Interviewer: The target is an archaeal polymerase nucleotidyl transferase domain-containing protein.

Target sequence: MKSKKSVETDIIKKQVNKILQDLGTSAQKIILFGSRARKDFTPLSDYDVLIITEKPFEINKKMSISKNIRQYLAHLGLDVDVTIKSVNEVNILKDKPGSIVRNALKEGIAL

Starting nanobody, numbered sequentially: DVQLQASGGGSVQAGGSLRLSCVASQNISTFPSMGWYRQVPGSQRERVALILGDIILYAGSVEGRFTISRDNAKNSIYLQMNNLKPEDSAVYYCRALYGEEYWGQGTQVTVSS

Predicted starting complex, target first:
């Protein structure tokens, strides 16, 4: 029997993939991190999600995609913080102390 | 359930213009994406134009000739089709993503040489 948390992460994965598919692309990886990945969350905790894409997007396009995903999931009752990075950006940021990417790769769970 | 009603199709000579409209049964401001697809008999539906938030995408074959727009106050999207060619002849479908996919009934566009 799936837990409510497991159902919610399935919804996040499905919607992110549908939105990326409409853009003609796909995620190389979708990583849940933060308190939900560490299992030290409360019922009110946000879902922190890193989306790794093969191709980079311009900053204004990344902001538009992130806003679109966040607003839609909020409409479904899910509070999701979305970060979009290309594979190349991940390679640059993975070793930087304090970066979201490093934290996500260190403690995250692939969806 | 989202209902979509497409209109504005018709017959036109090559080089002409048509404007398609699609009205949704509910507020579209929260829809992740809406767009237009077209289908020629014997082929799969193909994406023509898409609005996803502030992002607009076109199929290469229509870029520069077609313009998609959205009017949230009227719960509508539009497709302005200029410089029409015979190969644009197809049934045009409005599509929305809102959890699931929703499709309108289609409207026929016929472009004669």
């Amino acid at each position: 029997m799936k837990s409510k948390k497991s159902v919610e992460t399935d919804i996040i994965k499905k919607q992110v993939n549908k939105i990326l598919q409409d853009l003609g692309t796909s995620a190389q990886k979708i990583i849940l991190f933060g308190s939900r990945a560490r299992k030290d969350f409360t019922p009110l905790s946000d879902y922190d999600v890193l989306i790794i894409t093969e191709k980079p997007f311009e900053i204004n396009k990344k902001m538009s995609i992130s806003k679109n995903i966040r607003q839609y999931l909020a409409h479904l009752g899910l509070d999701v913080d979305v970060t979009i990075k290309s594979v190349n950006e991940v390679n640059i940021l993975k070793d930087k102390p304090g970066s979201i990417v490093r934290n996500a790769l260190k403690e995250g769970i692939a969806l | 359930d989202v209902q979509l009603q497409a209109s504005g199709g018709g017959s036109v000579q090559a080089g002409g213009s048509l404007r398609l409209s699609c009205v949704a049964s509910q507020n579209i401001s929260t829809f992740p994406s809406m767009g237009w697809y077209r289908q020629v008999p014997g082929s799969q539906r193909e994406r023509v134009a898409l609005i996803l938030g502030d992002i607009i995408l076109y199929a290469g074959s229509v870029e520069g000739r077609f313009t998609i727009s959205r009017d949230n106050a009227k719960n509508s999207i539009y497709l302005q089709m200029n410089n029409l060619k015979p190969e644009d002849s197809a049934v045009y479908y409005c599509r929305a993503l809102y959890g699931e996919e929703y499709w309108g009934q289609g409207t026929q566009v016929t472009v004669s040489s």

Designer: Every structure and binding effect here is a model's prediction, with no experiment behind it.

Interviewer: What does Y98A do in the nanobody's CDR3?

Designer: Predicted affinity rises. The tyrosine lies against target Y72, which alanine only grazes, and binder G99 loses its backbone hydrogen bond to target K18. Those losses don't explain the gain, but Y98A enters the parent sequence.

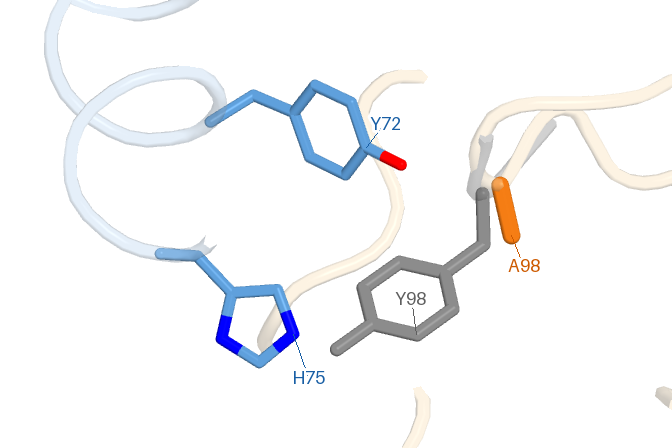
Y98A beside target Y72 and H75, with the old side chain gray, the new one orange and target residues blue. These views use one predicted model apiece and draw its polar contacts as dashes; only those that persist from model to model count as bonds in the text.

Interviewer: And L52S with D54Y, in CDR2?

Designer: That candidate is predicted to bind far more weakly. Leucine's packing against target I19, L23 and N68 gives way to a serine hydrogen bond with N68, probably poor compensation for a greasy contact. Position 54 skims target S64 and K67 either way.

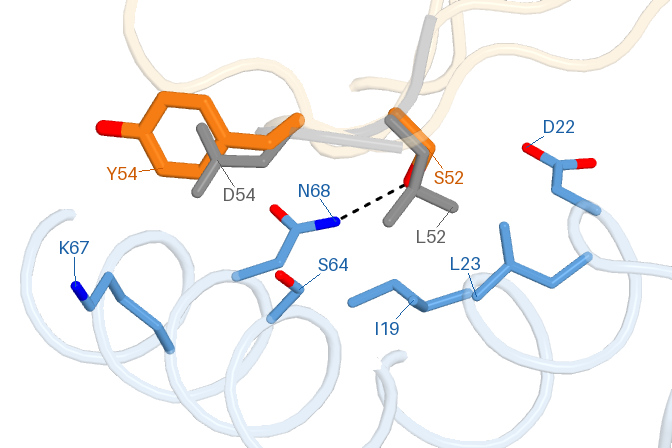
L52S and D54Y with target I19, D22, L23, S64, K67 and N68.

Interviewer: What about D54Q and I55L?

Designer: Predicted affinity falls sharply, and the model cannot place the binder reliably. In the parent sequence, D54 lightly brushes target S64 and K67, while I55 nestles against target L23, K61 and S64. Either the lost charge or the altered branching could matter.

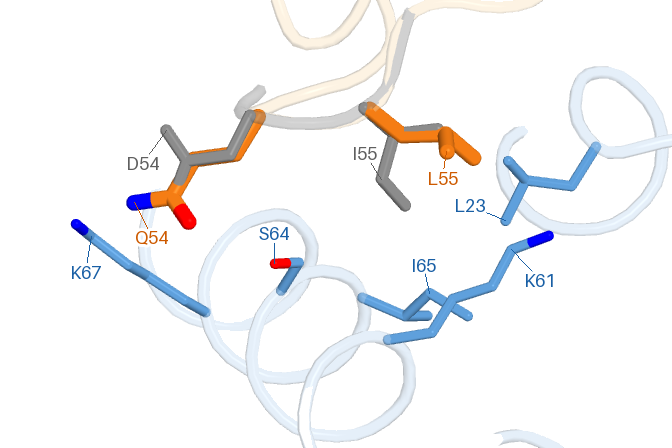
D54Q and I55L overlaid on the earlier pose, near target L23, K61, S64, I65 and K67.

Interviewer: How do A98M and G99P fare in CDR3?

Designer: They are expected to hurt badly. Methionine hardly reaches target Y72, like alanine. Proline rests against that ring but, lacking an amide hydrogen, may be unable to reproduce glycine's backbone bonding to target Q15 and Y72. Binder P32 also loses contact with target I19 and N68.

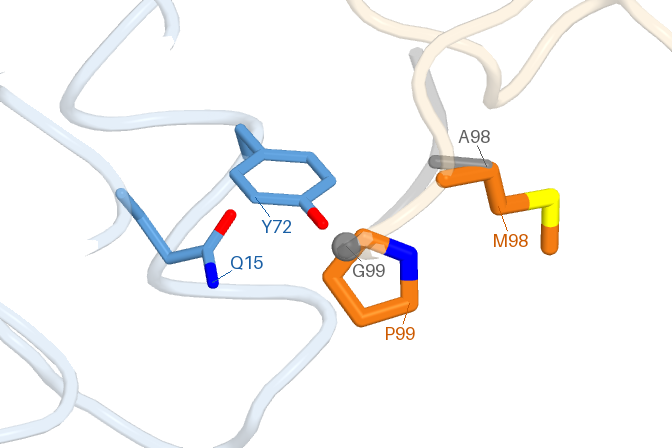
A98M and G99P beside target Q15 and Y72.

Interviewer: What happens with S33V in CDR1?

Designer: There is a large drop in predicted affinity. Serine hydrogen-bonds to target D22, which valine cannot do without a hydroxyl. Binder P32 and L52 also slip off target I19, and a new salt bridge from binder D54 to target K67 apparently doesn't compensate.

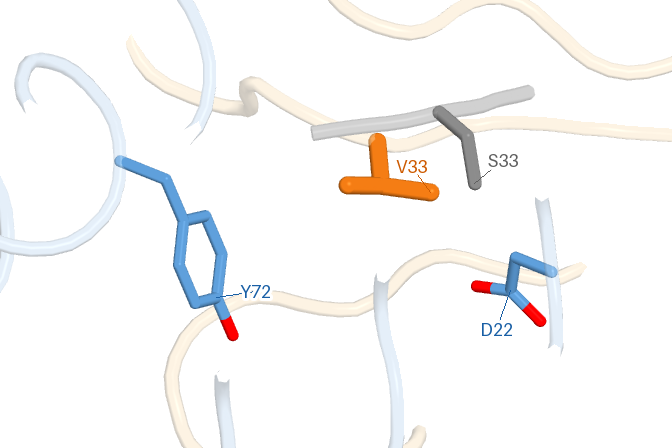
S33V with target D22 and Y72.

Interviewer: Suppose CDR3 takes L97D and G99D.

Designer: The pair is expected to hurt severely, and no trustworthy pose emerges. In the parent sequence, L97 leans on target K18 and I19, and G99's backbone bonds to target Q15 and Y72. Burying charges there is plausibly costly, even near a lysine.

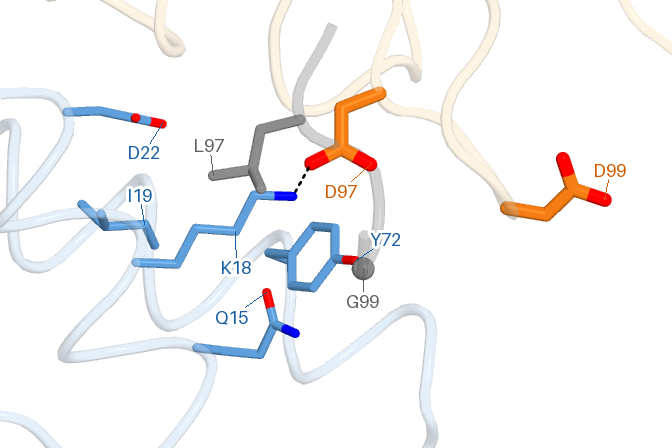
L97D and G99D with target Q15, K18, I19, D22 and Y72.

Interviewer: And G99L alone?

Designer: Predicted affinity is essentially unchanged. The backbone keeps its bond to target Y72 and swaps Q15 for K18, while leucine reaches target L76. Binder L97 loses target I19, so the changes may cancel. The parent sequence keeps glycine.

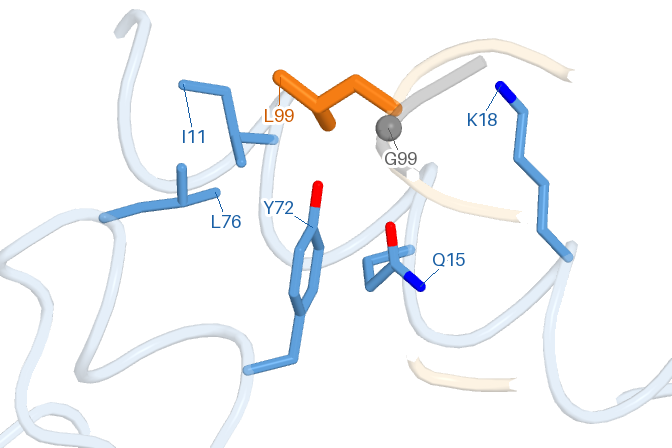
G99L among target I11, Q15, K18, Y72 and L76.

Interviewer: What if P32A accompanies S33V in CDR1?

Designer: The candidate is predicted to bind much more weakly. Alanine retains proline's packing with target I19 and Y72, but not the backbone bond to N68. Valine meets target D22 without hydrogen bonding. S33V already does badly alone, so P32A's share is unclear.

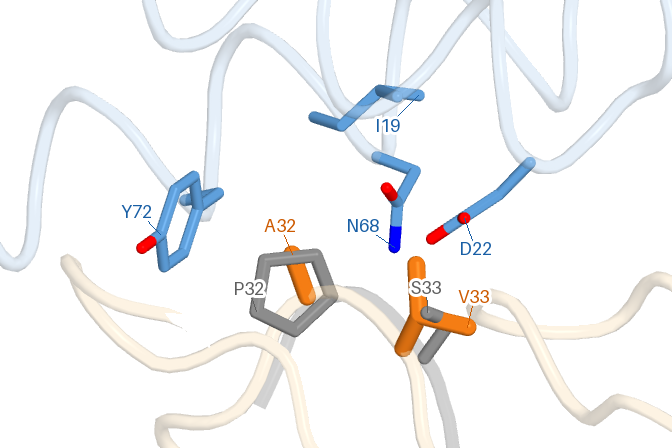
P32A and S33V with target I19, D22, N68 and Y72.

Interviewer: Does T30S, in the same loop, matter?

Designer: Predicted affinity holds about level. Both side chains sit against target H75, suggesting that threonine's methyl adds little. T30 stays.

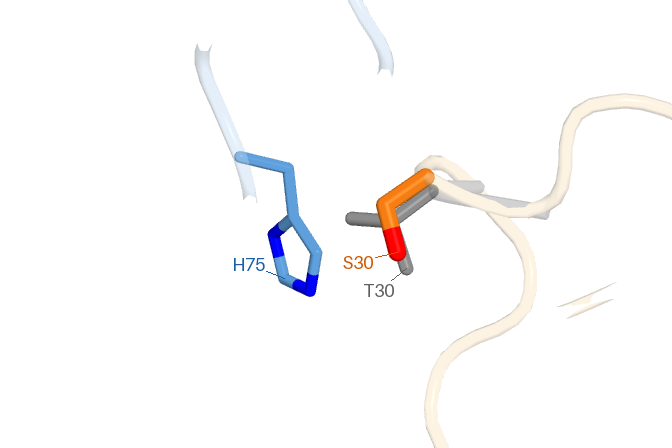
T30S beside target H75.

Interviewer: How about S33R?

Designer: It is expected to hurt greatly, and the binder's placement becomes uncertain. Arginine could in principle pair with target D22, but it may be too long for the space where serine makes its hydrogen bond.

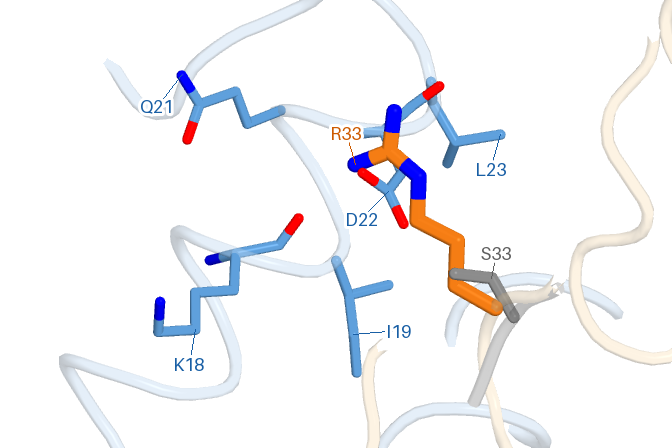
S33R overlaid on the earlier pose, near target K18, I19, Q21, D22 and L23.

Interviewer: What comes of I55M in CDR2 with E100Y in CDR3?

Designer: Predicted affinity falls steeply, with no dependable pose. The mutations replace both the isoleucine fitted against target L23, K61 and S64 and the glutamate salt-bridged to target K14. Their effects can't be separated.

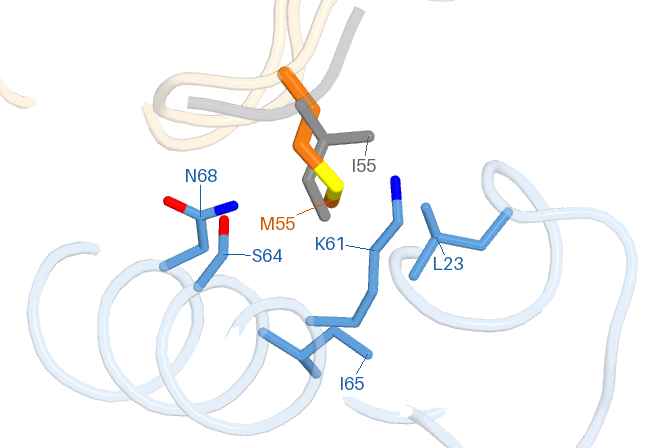
I55M with target L23, K61, S64, I65 and N68.

Interviewer: And I55V with L57M, both in CDR2?

Designer: This candidate is predicted to bind more weakly. Methionine preserves leucine's contact with target L23, but the shorter valine only brushes target L23, K61, S64 and I65. Looser packing at 55 is a plausible cause, though it isn't isolated.

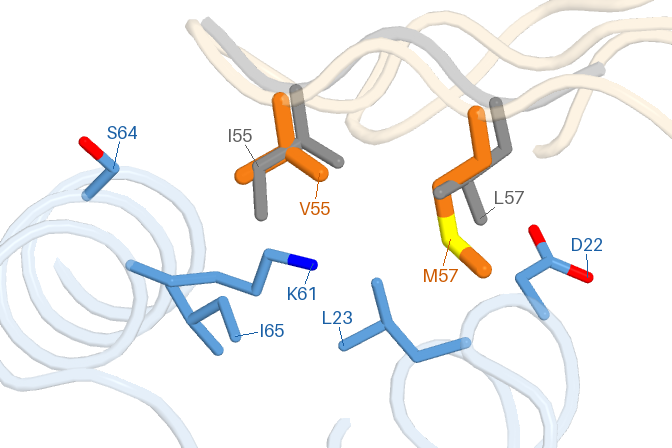
I55V and L57M near target D22, L23, K61, S64 and I65.

Interviewer: What does L57W do?

Designer: Predicted affinity falls a long way. Leucine sits against target L23, whereas tryptophan finds no lasting contact. The broad ring probably doesn't fit there.

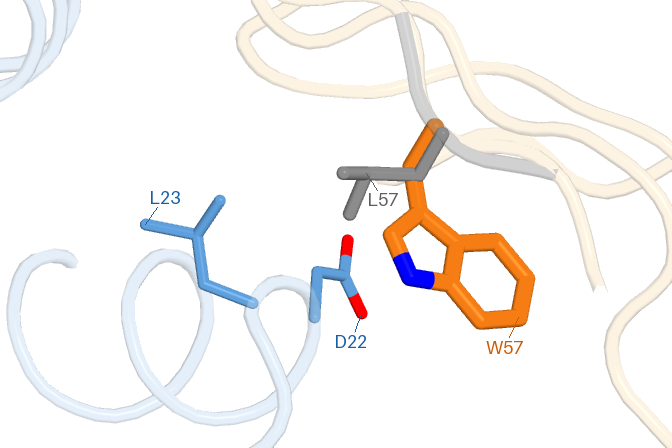
L57W near target D22 and L23.

Interviewer: How does M34I in CDR1 combine with G99L?

Designer: Together they are expected to help, and both join the parent sequence. Where glycine offers backbone bonds to target Q15 and Y72, leucine's backbone bonds to K14, K18 and Y72 while its side chain meets Q15 and L76. Binder A98 engages target Q15 and Y72, and binder D54 pairs with target K67, though binder L52 and L97 lose some packing.

Neither residue at 34 makes steady target contact. Since G99L alone is about neutral, M34I seems to matter in this combination, perhaps by adjusting the loops from within.

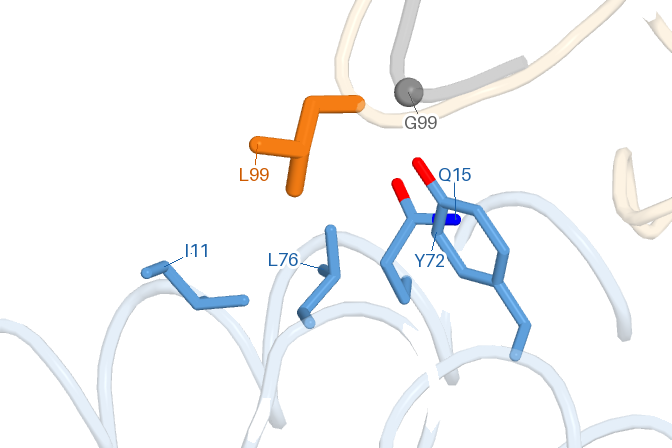
G99L with target I11, Q15, Y72 and L76.

Interviewer: What about S33K in CDR1 and I55Q in CDR2?

Designer: The candidate is predicted to bind far more weakly, in a different pose. Position 33 leaves target D22 for a salt bridge with target D79. Position 55 leaves target L23, K61 and S64 and merely grazes L76 and G77. Replacing both anchors probably undoes the original fit.

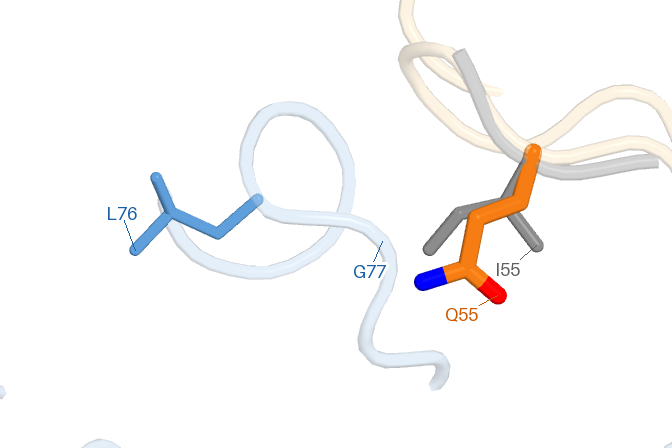
I55Q near target L76 and G77, with the earlier binder overlaid on the new pose.

Interviewer: And I55Y in CDR2 with A98V in CDR3?

Designer: They are expected to hurt substantially, and the model settles on no reliable arrangement. Tyrosine may crowd isoleucine's place against target L23, K61 and S64. Valine could also disturb alanine's packing with target Y72 and its backbone bond to Q15.

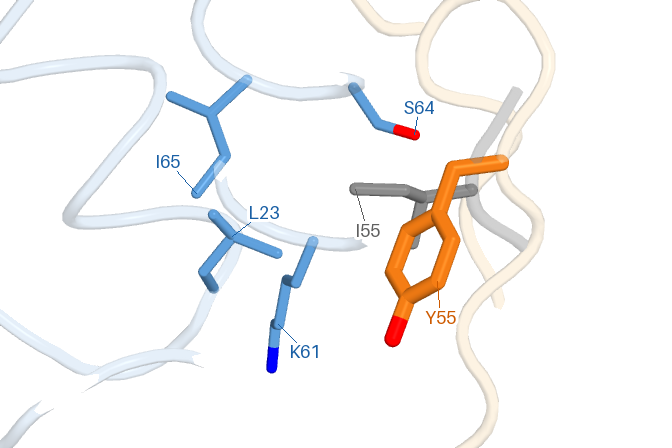
I55Y with target L23, K61, S64 and I65.

Interviewer: What about L52V in CDR2 with A98Y?

Designer: This candidate is predicted to bind more tightly, and both mutations are kept. Valine maintains leucine's contact with target L23. Tyrosine gives up alanine's backbone bond to target Q15, but spreads across Y72, H75 and L76 and hydrogen-bonds to H75. Binder L99's backbone picks up target Q15 in place of K18.

Removing this same tyrosine is favorable in the starting design, so its value may depend on its neighbors, although L52V could contribute to the gain.

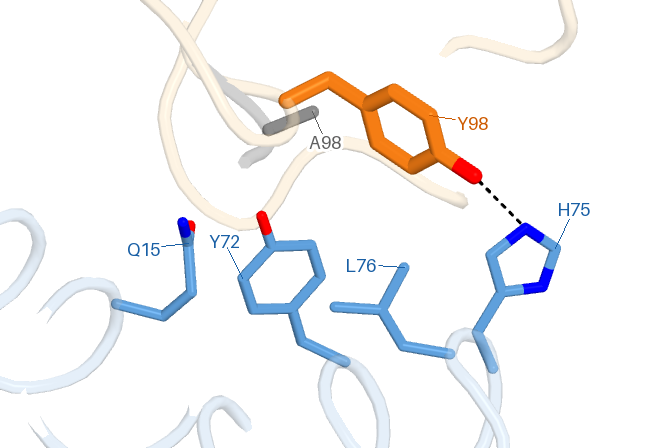
A98Y among target Q15, Y72, H75 and L76.

Interviewer: Which design comes out best?

Designer: That last candidate, which differs from the start by M34I, L52V and G99L. It is predicted to bind far more tightly than the starting nanobody, with a confidently modelled interface.

Final sequence: DVQLQASGGGSVQAGGSLRLSCVASQNISTFPSIGWYRQVPGSQRERVALIVGDIILYAGSVEGRFTISRDNAKNSIYLQMNNLKPEDSAVYYCRALYLEEYWGQGTQVTVSS

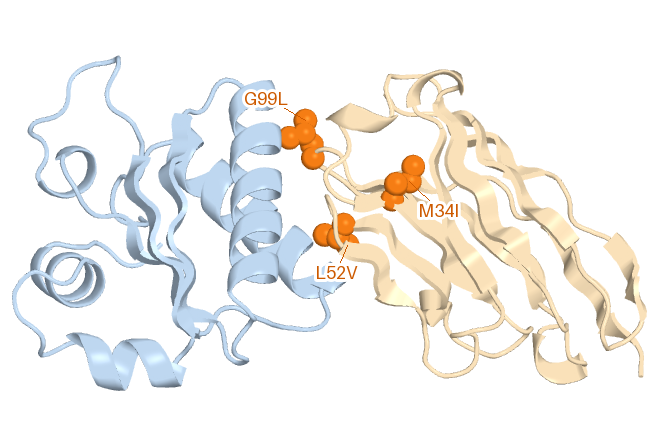
The whole final complex, with the target pale blue, the binder pale orange and side chains that differ from the start as orange spheres.

Interviewer: So what does this target want from a binder?

Designer: The predictions favor polar partners for target D22: a small hydrogen-bonding serine at binder position 33, supported by R95 and framework R47. Around target L23, they favor moderately sized aliphatic residues, namely binder V52, I55 and L57, with D54 pairing with target K67 nearby. Binder P32 and L97 cover target I19. Along target Y72, H75 and L76, the preferred design uses binder Y98 and L99, whose backbone stays available for hydrogen bonds, with I34 away from the interface.

They disfavor valine or long basic residues at 33 and tryptophan at 57. Replacing I55, putting serine at 52, proline at 99, or aspartates at 97 and 99 also looks risky, though that evidence comes only from paired mutations.